Fitting a nanobody to a strand surface of the ATP synthase epsilon chain

The chemical problem at this site was how to cover a surface, made largely of beta strands, where greasy side chains sit among polar ones. A binder has to bury the former without leaving the latter short of hydrogen-bond partners. The target was the ATP synthase epsilon chain from Planctomycetaceae, and the binder was a nanobody. All structures here were predicted, and every verdict on binding was computed from their interfaces rather than measured.

Target sequence: MALGDSLRLTVVTPEKPVIDQVVRSVQFPLADGMTGVLPGRAPLIGRLGYDELVFIDDSGESRYFVDGGFVQIAQNVVTILTSSCRPVSSLTRDEASKVLDAALARKATSDNEVSQRQKDQNRARRMLALADQ

Starting nanobody: EVQLVESGGGVVQPGGSLRLSCAASGFSLSRALMYWYRQAAGIERELIASINLVGSTTYVDSVKGRFTISRDNSENTMYLQMNSLRAEDTGLYYCARIGLDDLDEEDILIYWGQGTLVTVSS

Here is the predicted structure of the unmutated complex.
């Protein structure tokens, strides 16, 4: 089987590799918008956003929520480093609402704490949006 | 603290071989995306090879089949085996790192070594 028309997708969290497989295409969130990748794409290193990772393989489409980090594309290898990578189907409105409520209830008194609170809120709002699909 | 130290550069004739080393401290290679770059005089740094956290490697076309990136996690050292060297491979070779510990940073933090010089001349 030739690999010239496919990509190797690797997604790693601090705990473990979560995805390591051959795919036909992948889309992922950059900090400035979604980007799709097909074989032969020019090299890229970028900041990963908080949103869907979507890839297509011979079994069809898979959708995961990724939680910021980095993406590197070189040749036909896509490597994503992210804090969390879980199936979109595992997201519920109840869970996302609870995450948002907790983030809003946190006291924040330093610039770093305010920034982290805002990040947690934005993350929860993306989780809500995906859970409503 | 993150440190990267390259070594193994030198002068070699065309067709020769060199093995570069990148000794890392302050982090584990298994938790980082690692790179080799090179810089010829008057040119911007060029990515030439990478190895990801699960061992998948990439190479630019100009070095495929001649260079091999590898790592030894027990020694926390990355290597670049360079065979069939050509004059155009002359340059300063750097290792570079993006790690899992940098996921919360606002900007991409790439850590660089000081470089090791490779000269291919007859």
């Amino acid at each position: 089987m030739a690999l010239g028309d496919s990509l190797r997708l690797t997604v790693v969290t601090p705990e473990k590799p979560v995805i390591d497989q051959v795919v036909r295409s992948v889309q992922f969130p950059l900090a400035d918008g979604m980007t799709g990748v097909l074989p032969g794409r020019a090299p890229l290193i970028g900041r990963l956003g908080y949103d869907e990772l979507v890839f297509i393989d011979d079994s069809g489409e898979s959708r995961y929520f990724v939680d910021g980090g980095f993406v590197q594309i070189a040749q036909n290898v896509v490597t994503i480093l992210t804090s969390s990578c879980r199936p979109v189907s595992s997201l519920t409105r109840d869970e996302a609402s609870k995450v948002l409520d907790a983030a809003l209830a946190r006291k924040a008194t330093s610039d770093n704490e305010v920034s982290q609170r805002q990040k947690d809120q934005n993350r929860a709002r993306r989780m809500l949006a995906l859970a409503d699909q | 603290e993150v440190q990267l130290v390259e070594s193994g550069g030198g002068v070699v004739q065309p067709g020769g071989s060199l093995r570069l080393s990148c000794a890392a401290s302050g982090f584990s290679l298994s938790r980082a995306l690692m790179y080799w770059y090179r810089q010829a005089a008057g040119i911007e740094r060029e990515l030439i090879a990478s190895i990801n956290l699960v061992g998948s490697t990439t190479y630019v076309d100009s070095v495929k089949g001649r260079f091999t990136i590898s790592r030894d996690n027990s020694e926390n050292t990355m290597y670049l085996q360079m065979n069939s060297l050509r004059a155009e491979d002359t340059g300063l070779y750097y290792c570079a790192r993006i790690g899992l510990d940098d996921l919360d940073e606002e900007d991409i933090l790439i850590y660089w070594g000081q470089g090791t010089l490779v000269t291919v001349s007859s």

Numbering runs sequentially along each chain and follows no antibody scheme. Each variant was built on and compared with the current lead, initially the starting nanobody.

The first variant, N52->A in CDR2, came out behind in the prediction. The asparagine had rested against target T79 and hydrogen-bonded to both T10 and T79. Alanine has no polar group to offer these threonines, which probably mattered, although the variant could not be placed reliably on the target.

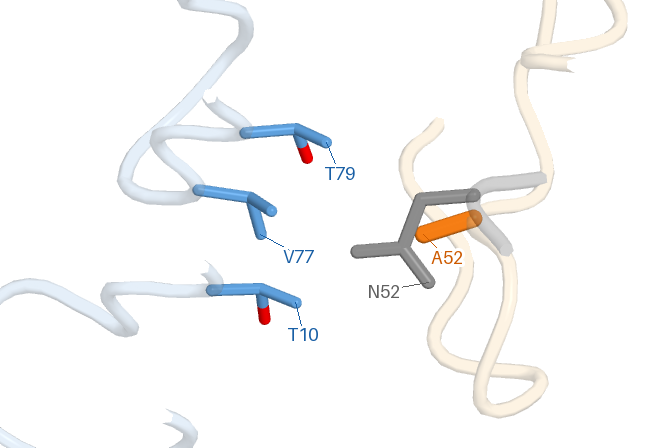
N52->A laid onto the earlier pose near target T10, V77 and T79, with the old side chain gray, the new one orange and target residues blue. In every panel, a dashed line is a polar contact in that particular model; the text follows the consensus of the predictions, so the two can differ.

I108->P in CDR3 was predicted to stabilize the complex greatly and became the current lead. Isoleucine had lain against target G46, R47 and F70, whereas proline met I45 and F70. Elsewhere, binder L103 gained contact with target S83, and binder N52 lost its hydrogen bond to target T10. Proline restricts the backbone, so it may have held the loop in a shape suited to this hydrophobic patch.

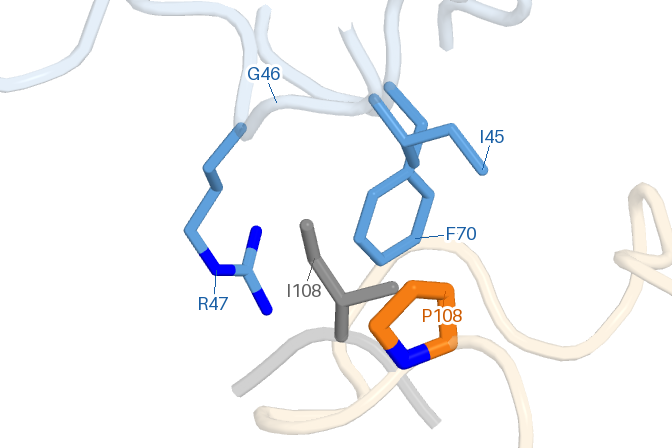
I108->P with target I45, G46, R47 and F70.

Combining L53->P in CDR2 with P108->F left the design behind in the prediction. Position 53 touched target V12 and L81 either way. Phenylalanine at 108 returned to the neighbors isoleucine had had, and binder L103 lost target S83. That pattern cast suspicion on position 108, but the two substitutions were not separated.

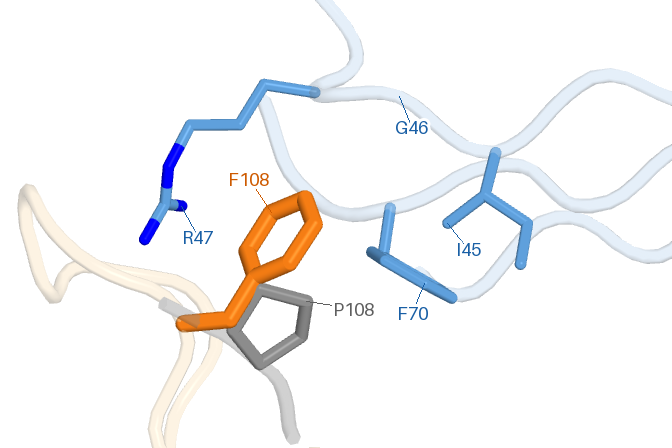
P108->F with target I45, G46, R47 and F70.

T57->L in CDR2 made essentially no predicted difference and was not kept. Both side chains only grazed target V77, so the extra hydrophobic surface apparently had little to cover.

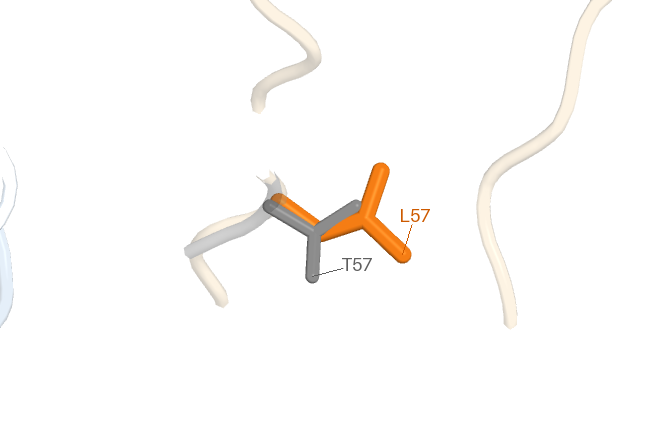
T57->L, with no target residue close enough to draw.

With E105->Y in CDR3, the design fell behind in the prediction. The hydrogen bond to target R47 survived, as it involved backbone. Binder I98 gained contact with target I45, while binder T58 lost target Q75. These small shifts offered no clear explanation, though removing a negative charge near an arginine may have contributed.

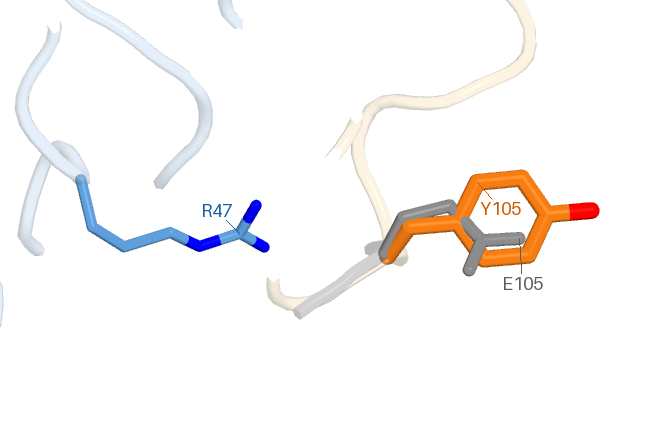
E105->Y with target R47.

V54->T in CDR2, together with P108->I, was predicted to destabilize the complex severely. Valine had touched target T10, and threonine also reached P17 and hydrogen-bonded to D20. Isoleucine at 108 kept target F70 but lost I45, and binder framework residue L47 picked up target P43. Undoing the favorable proline was a plausible cause, though a cost from threonine could not be excluded.

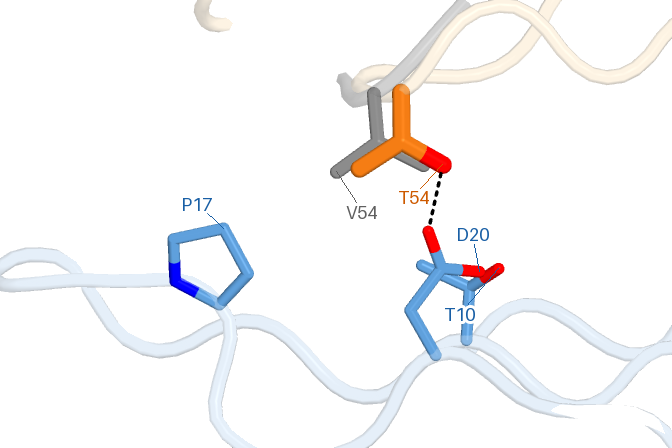
V54->T with target T10, P17 and D20.

The CDR3 pair D102->K and E105->V came out far behind in the prediction. The aspartate had only brushed target F70, and the glutamate had a backbone hydrogen bond with target R47. No dependable binding arrangement emerged for the variant. Removing two acids and adding a lysine may have made the loop a poorer match for that arginine.

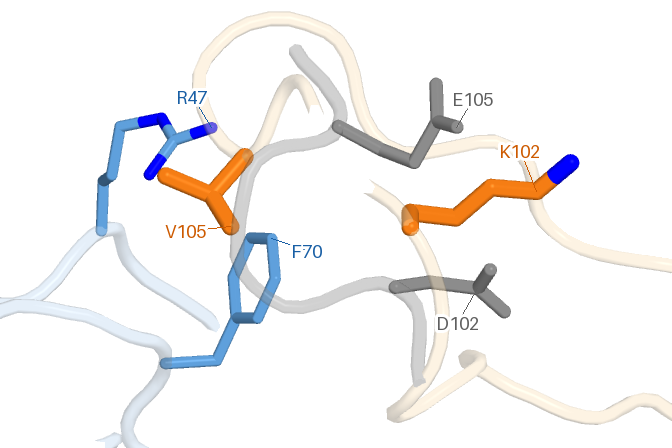
D102->K and E105->V laid onto the earlier pose, with target R47 and F70.

Pairing R31->I in CDR1 with L100->Y in CDR3 was predicted to be strongly destabilizing. Arginine had hydrogen-bonded to the backbone of target P14, and leucine had nestled among target V12, T13, P14 and L81. The variant's placement was uncertain. Isoleucine cannot supply that side-chain bond, and tyrosine may have crowded the leucine's space, so either could have been responsible.

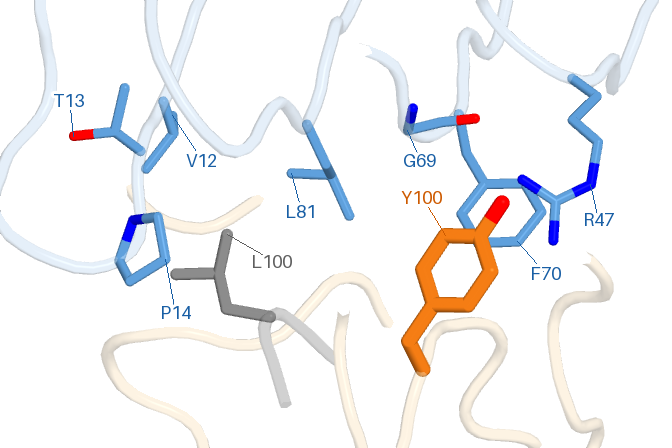
L100->Y laid onto the earlier pose, with target residues including V12, T13, P14 and L81.

V54->L finished about level with the current lead in the prediction, so valine stayed. Leucine extended beyond target T10 to P17 and D20, but binder L33 lost contact with target L81. The gain and the loss may have cancelled.

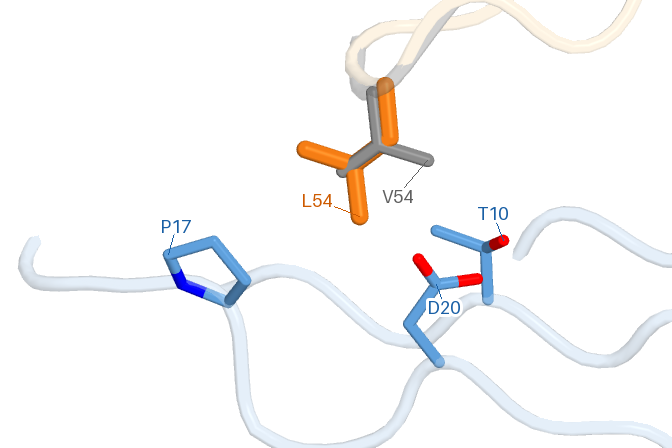
V54->L with target T10, P17 and D20.

D104->G with I110->P, both in CDR3, landed far behind in the prediction. The aspartate had only skimmed target R47, and the isoleucine had no consistent target contact, yet the variant could not be positioned with confidence. Glycine loosens a backbone and proline constrains it, so a disturbed loop shape was a reasonable guess.

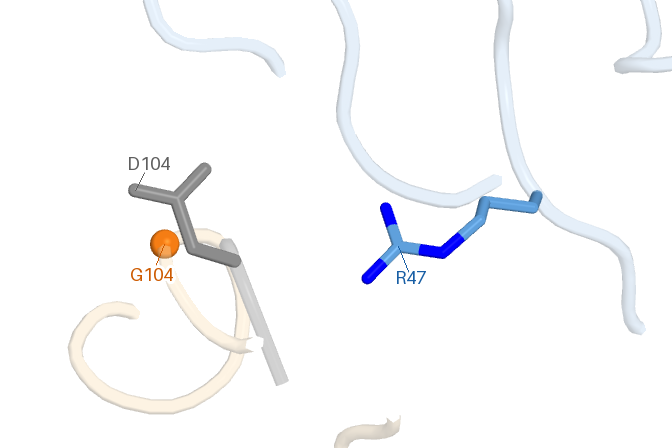
D104->G laid onto the earlier pose, with target R47.

On its own, D104->T was predicted to destabilize the complex markedly. Threonine had a backbone hydrogen bond with target R47, where aspartate had made only glancing contact, so the contacts did not explain the result. Both variants lacking this aspartate fared badly, suggesting that its charge or its influence on the loop mattered.

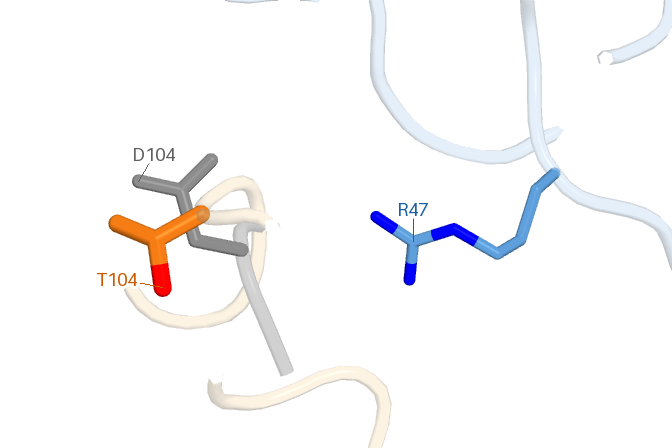
D104->T with target R47.

T58->H in CDR2 put the design far behind in the prediction. Threonine had fitted against target A74, Q75 and V77. Histidine touched P43 and A74 instead, and neighboring binder Y59 lost its backbone hydrogen bond to target Q75. The ring was probably too bulky to let this stretch lie close to the target.

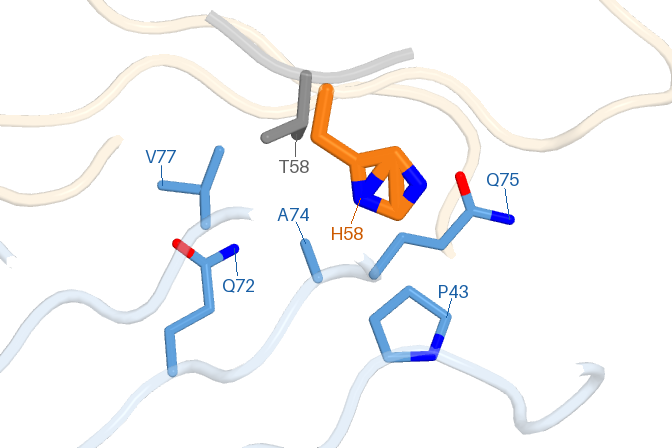
T58->H with target P43, Q72, A74, Q75 and V77.

L53->P with S56->T, both in CDR2, came out ahead in the prediction, and both were carried forward. Proline retained leucine's contacts with target V12 and L81. Serine had hardly reached target R8 and V77, whereas threonine settled against V77, plausibly through its added methyl group. Proline may also have stiffened the loop, and neither substitution could be credited alone. The result did suggest that phenylalanine at 108 had been the liability in the earlier pairing.

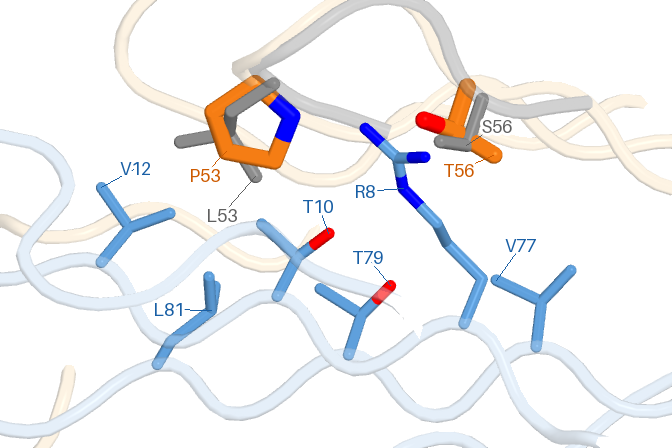
L53->P and S56->T with target R8, T10, V12, V77, T79 and L81.

A large destabilization was predicted for N52->Q. In the current lead, asparagine lay against target T79 and hydrogen-bonded to it, while the glutamine variant had no trustworthy placement. Glutamine carries the same amide one carbon farther out. Taken with the alanine result, this implied that the position needed both a polar group and a particular reach.

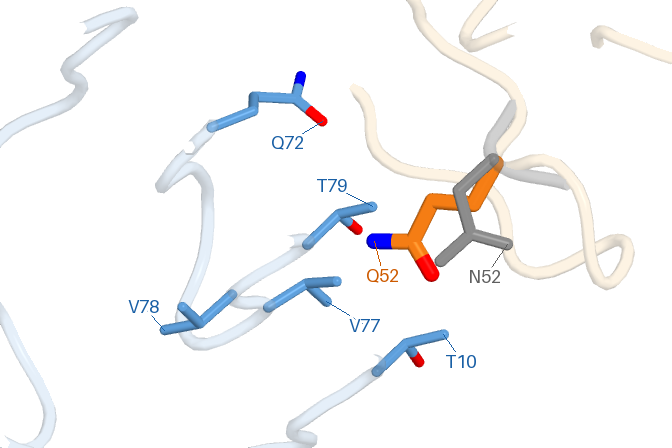
N52->Q laid onto the earlier pose, with target T10, Q72, V77, V78 and T79.

P53->L combined with L103->Y in CDR3 trailed far behind in the prediction. Leucine 103 had contacted target G69, F70, L81, T82 and S83, with a backbone hydrogen bond to R47. The new contacts were too uncertain to read. Since leucine at 53 had been compatible with earlier leads, forcing tyrosine into the closely surrounded position 103 seemed the likelier main problem.

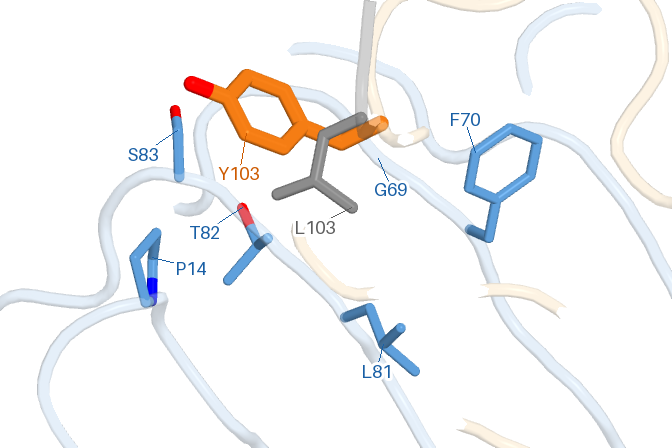
L103->Y with target P14, G69, F70, L81, T82 and S83.

V54->H was predicted to destabilize the complex heavily. Valine had by then been covering target T10 and P17. Histidine met R8 and D20 instead, hydrogen-bonding to the latter. Binder Y35 gained a hydrogen bond to target Q72, but binder P53 lost target L81. The new polar contacts apparently did not repay the lost packing, which fitted the tolerance for nonpolar leucine here.

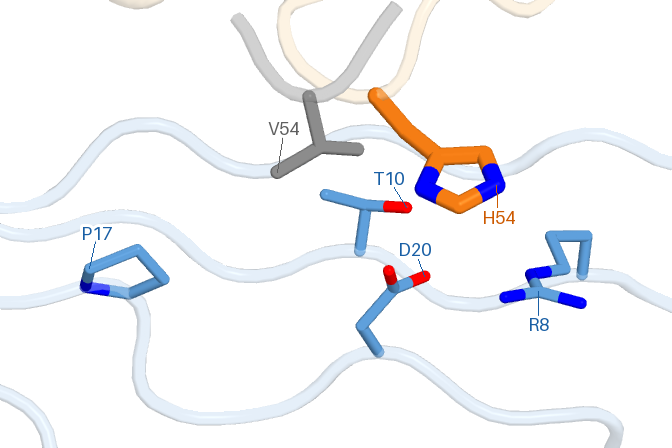
V54->H with target R8, T10, P17 and D20.

The prediction placed R31->Y behind the current lead. Tyrosine gave up the hydrogen bond to the backbone of target P14 and spread over V12, T13, P14 and L81, and the nanobody shifted. Binder L100 lost target V12 and gained G69 and F70. Binder Y35 left target I45 and replaced binder S50 as a hydrogen-bond partner of target Q72. The ring may have competed for surface that the binder's leucine already covered.

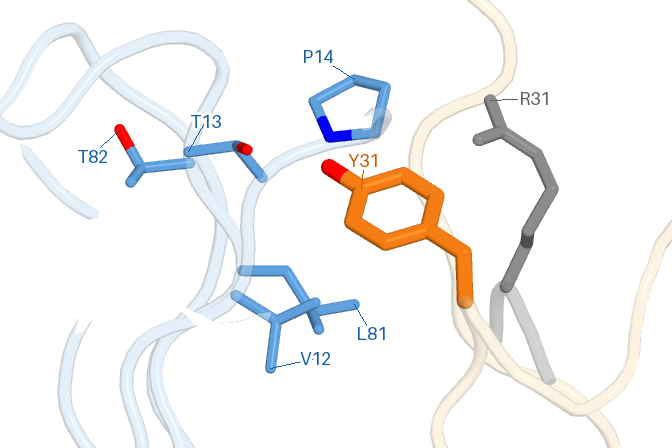
R31->Y with target V12, T13, P14, L81 and T82.

L29->V in CDR1 was predicted to stabilize the complex and was kept. Neither residue made persistent contact with the target, so the contacts gave no explanation. The smaller side chain might have altered how CDR1 sat on the nanobody's own core.

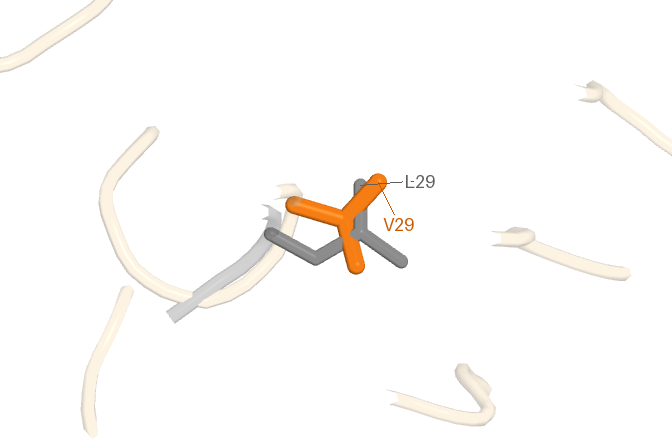
L29->V, with no target residue close enough to draw.

The best design overall therefore carried L29->V, L53->P, S56->T and I108->P. It came out far ahead of the start in the prediction, with a confidently modelled interface.

Final nanobody: EVQLVESGGGVVQPGGSLRLSCAASGFSVSRALMYWYRQAAGIERELIASINPVGTTTYVDSVKGRFTISRDNSENTMYLQMNSLRAEDTGLYYCARIGLDDLDEEDPLIYWGQGTLVTVSS

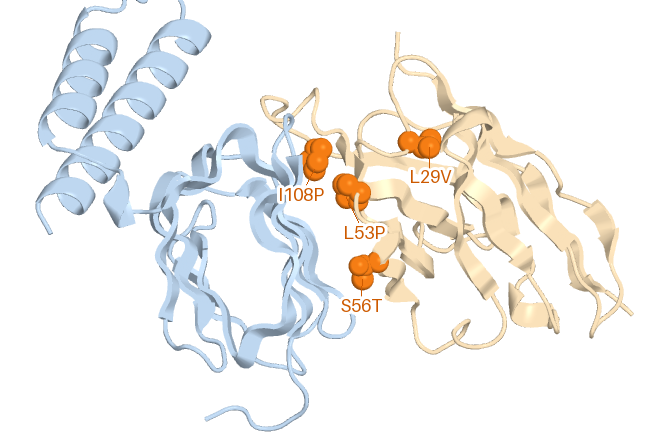
The final complex, with the target pale blue, the binder pale orange and side chains that differ from the start as orange spheres.

For this target, the predictions favored a compact nonpolar center. Binder L33, P53, I98, L100, L103 and P108 covered the patch around target V12, F70 and L81, with proline strongly preferred to isoleucine at 108. Valine or leucine suited binder position 54 over target T10 and P17, threonines at binder 56 and 58 fitted beside target V77, and valine was preferred to leucine at noncontacting binder position 29.

Around that center, they favored precisely placed polar groups: binder N52 against target T79, and binder R31 reaching the backbone of target P14. The final model also had hydrogen bonds from binder S50 to target Q72 and from the binder Y59 backbone to target Q75, plus a salt bridge between binder E106 and target K119. The predictions favored keeping the binder's acidic D104 and E105 near target R47. Within the binder, they argued against shortening or lengthening N52 and against aromatic rings at 31, 54, 58 and 105, and, on the weaker evidence of paired substitutions, at 100, 103 and 108.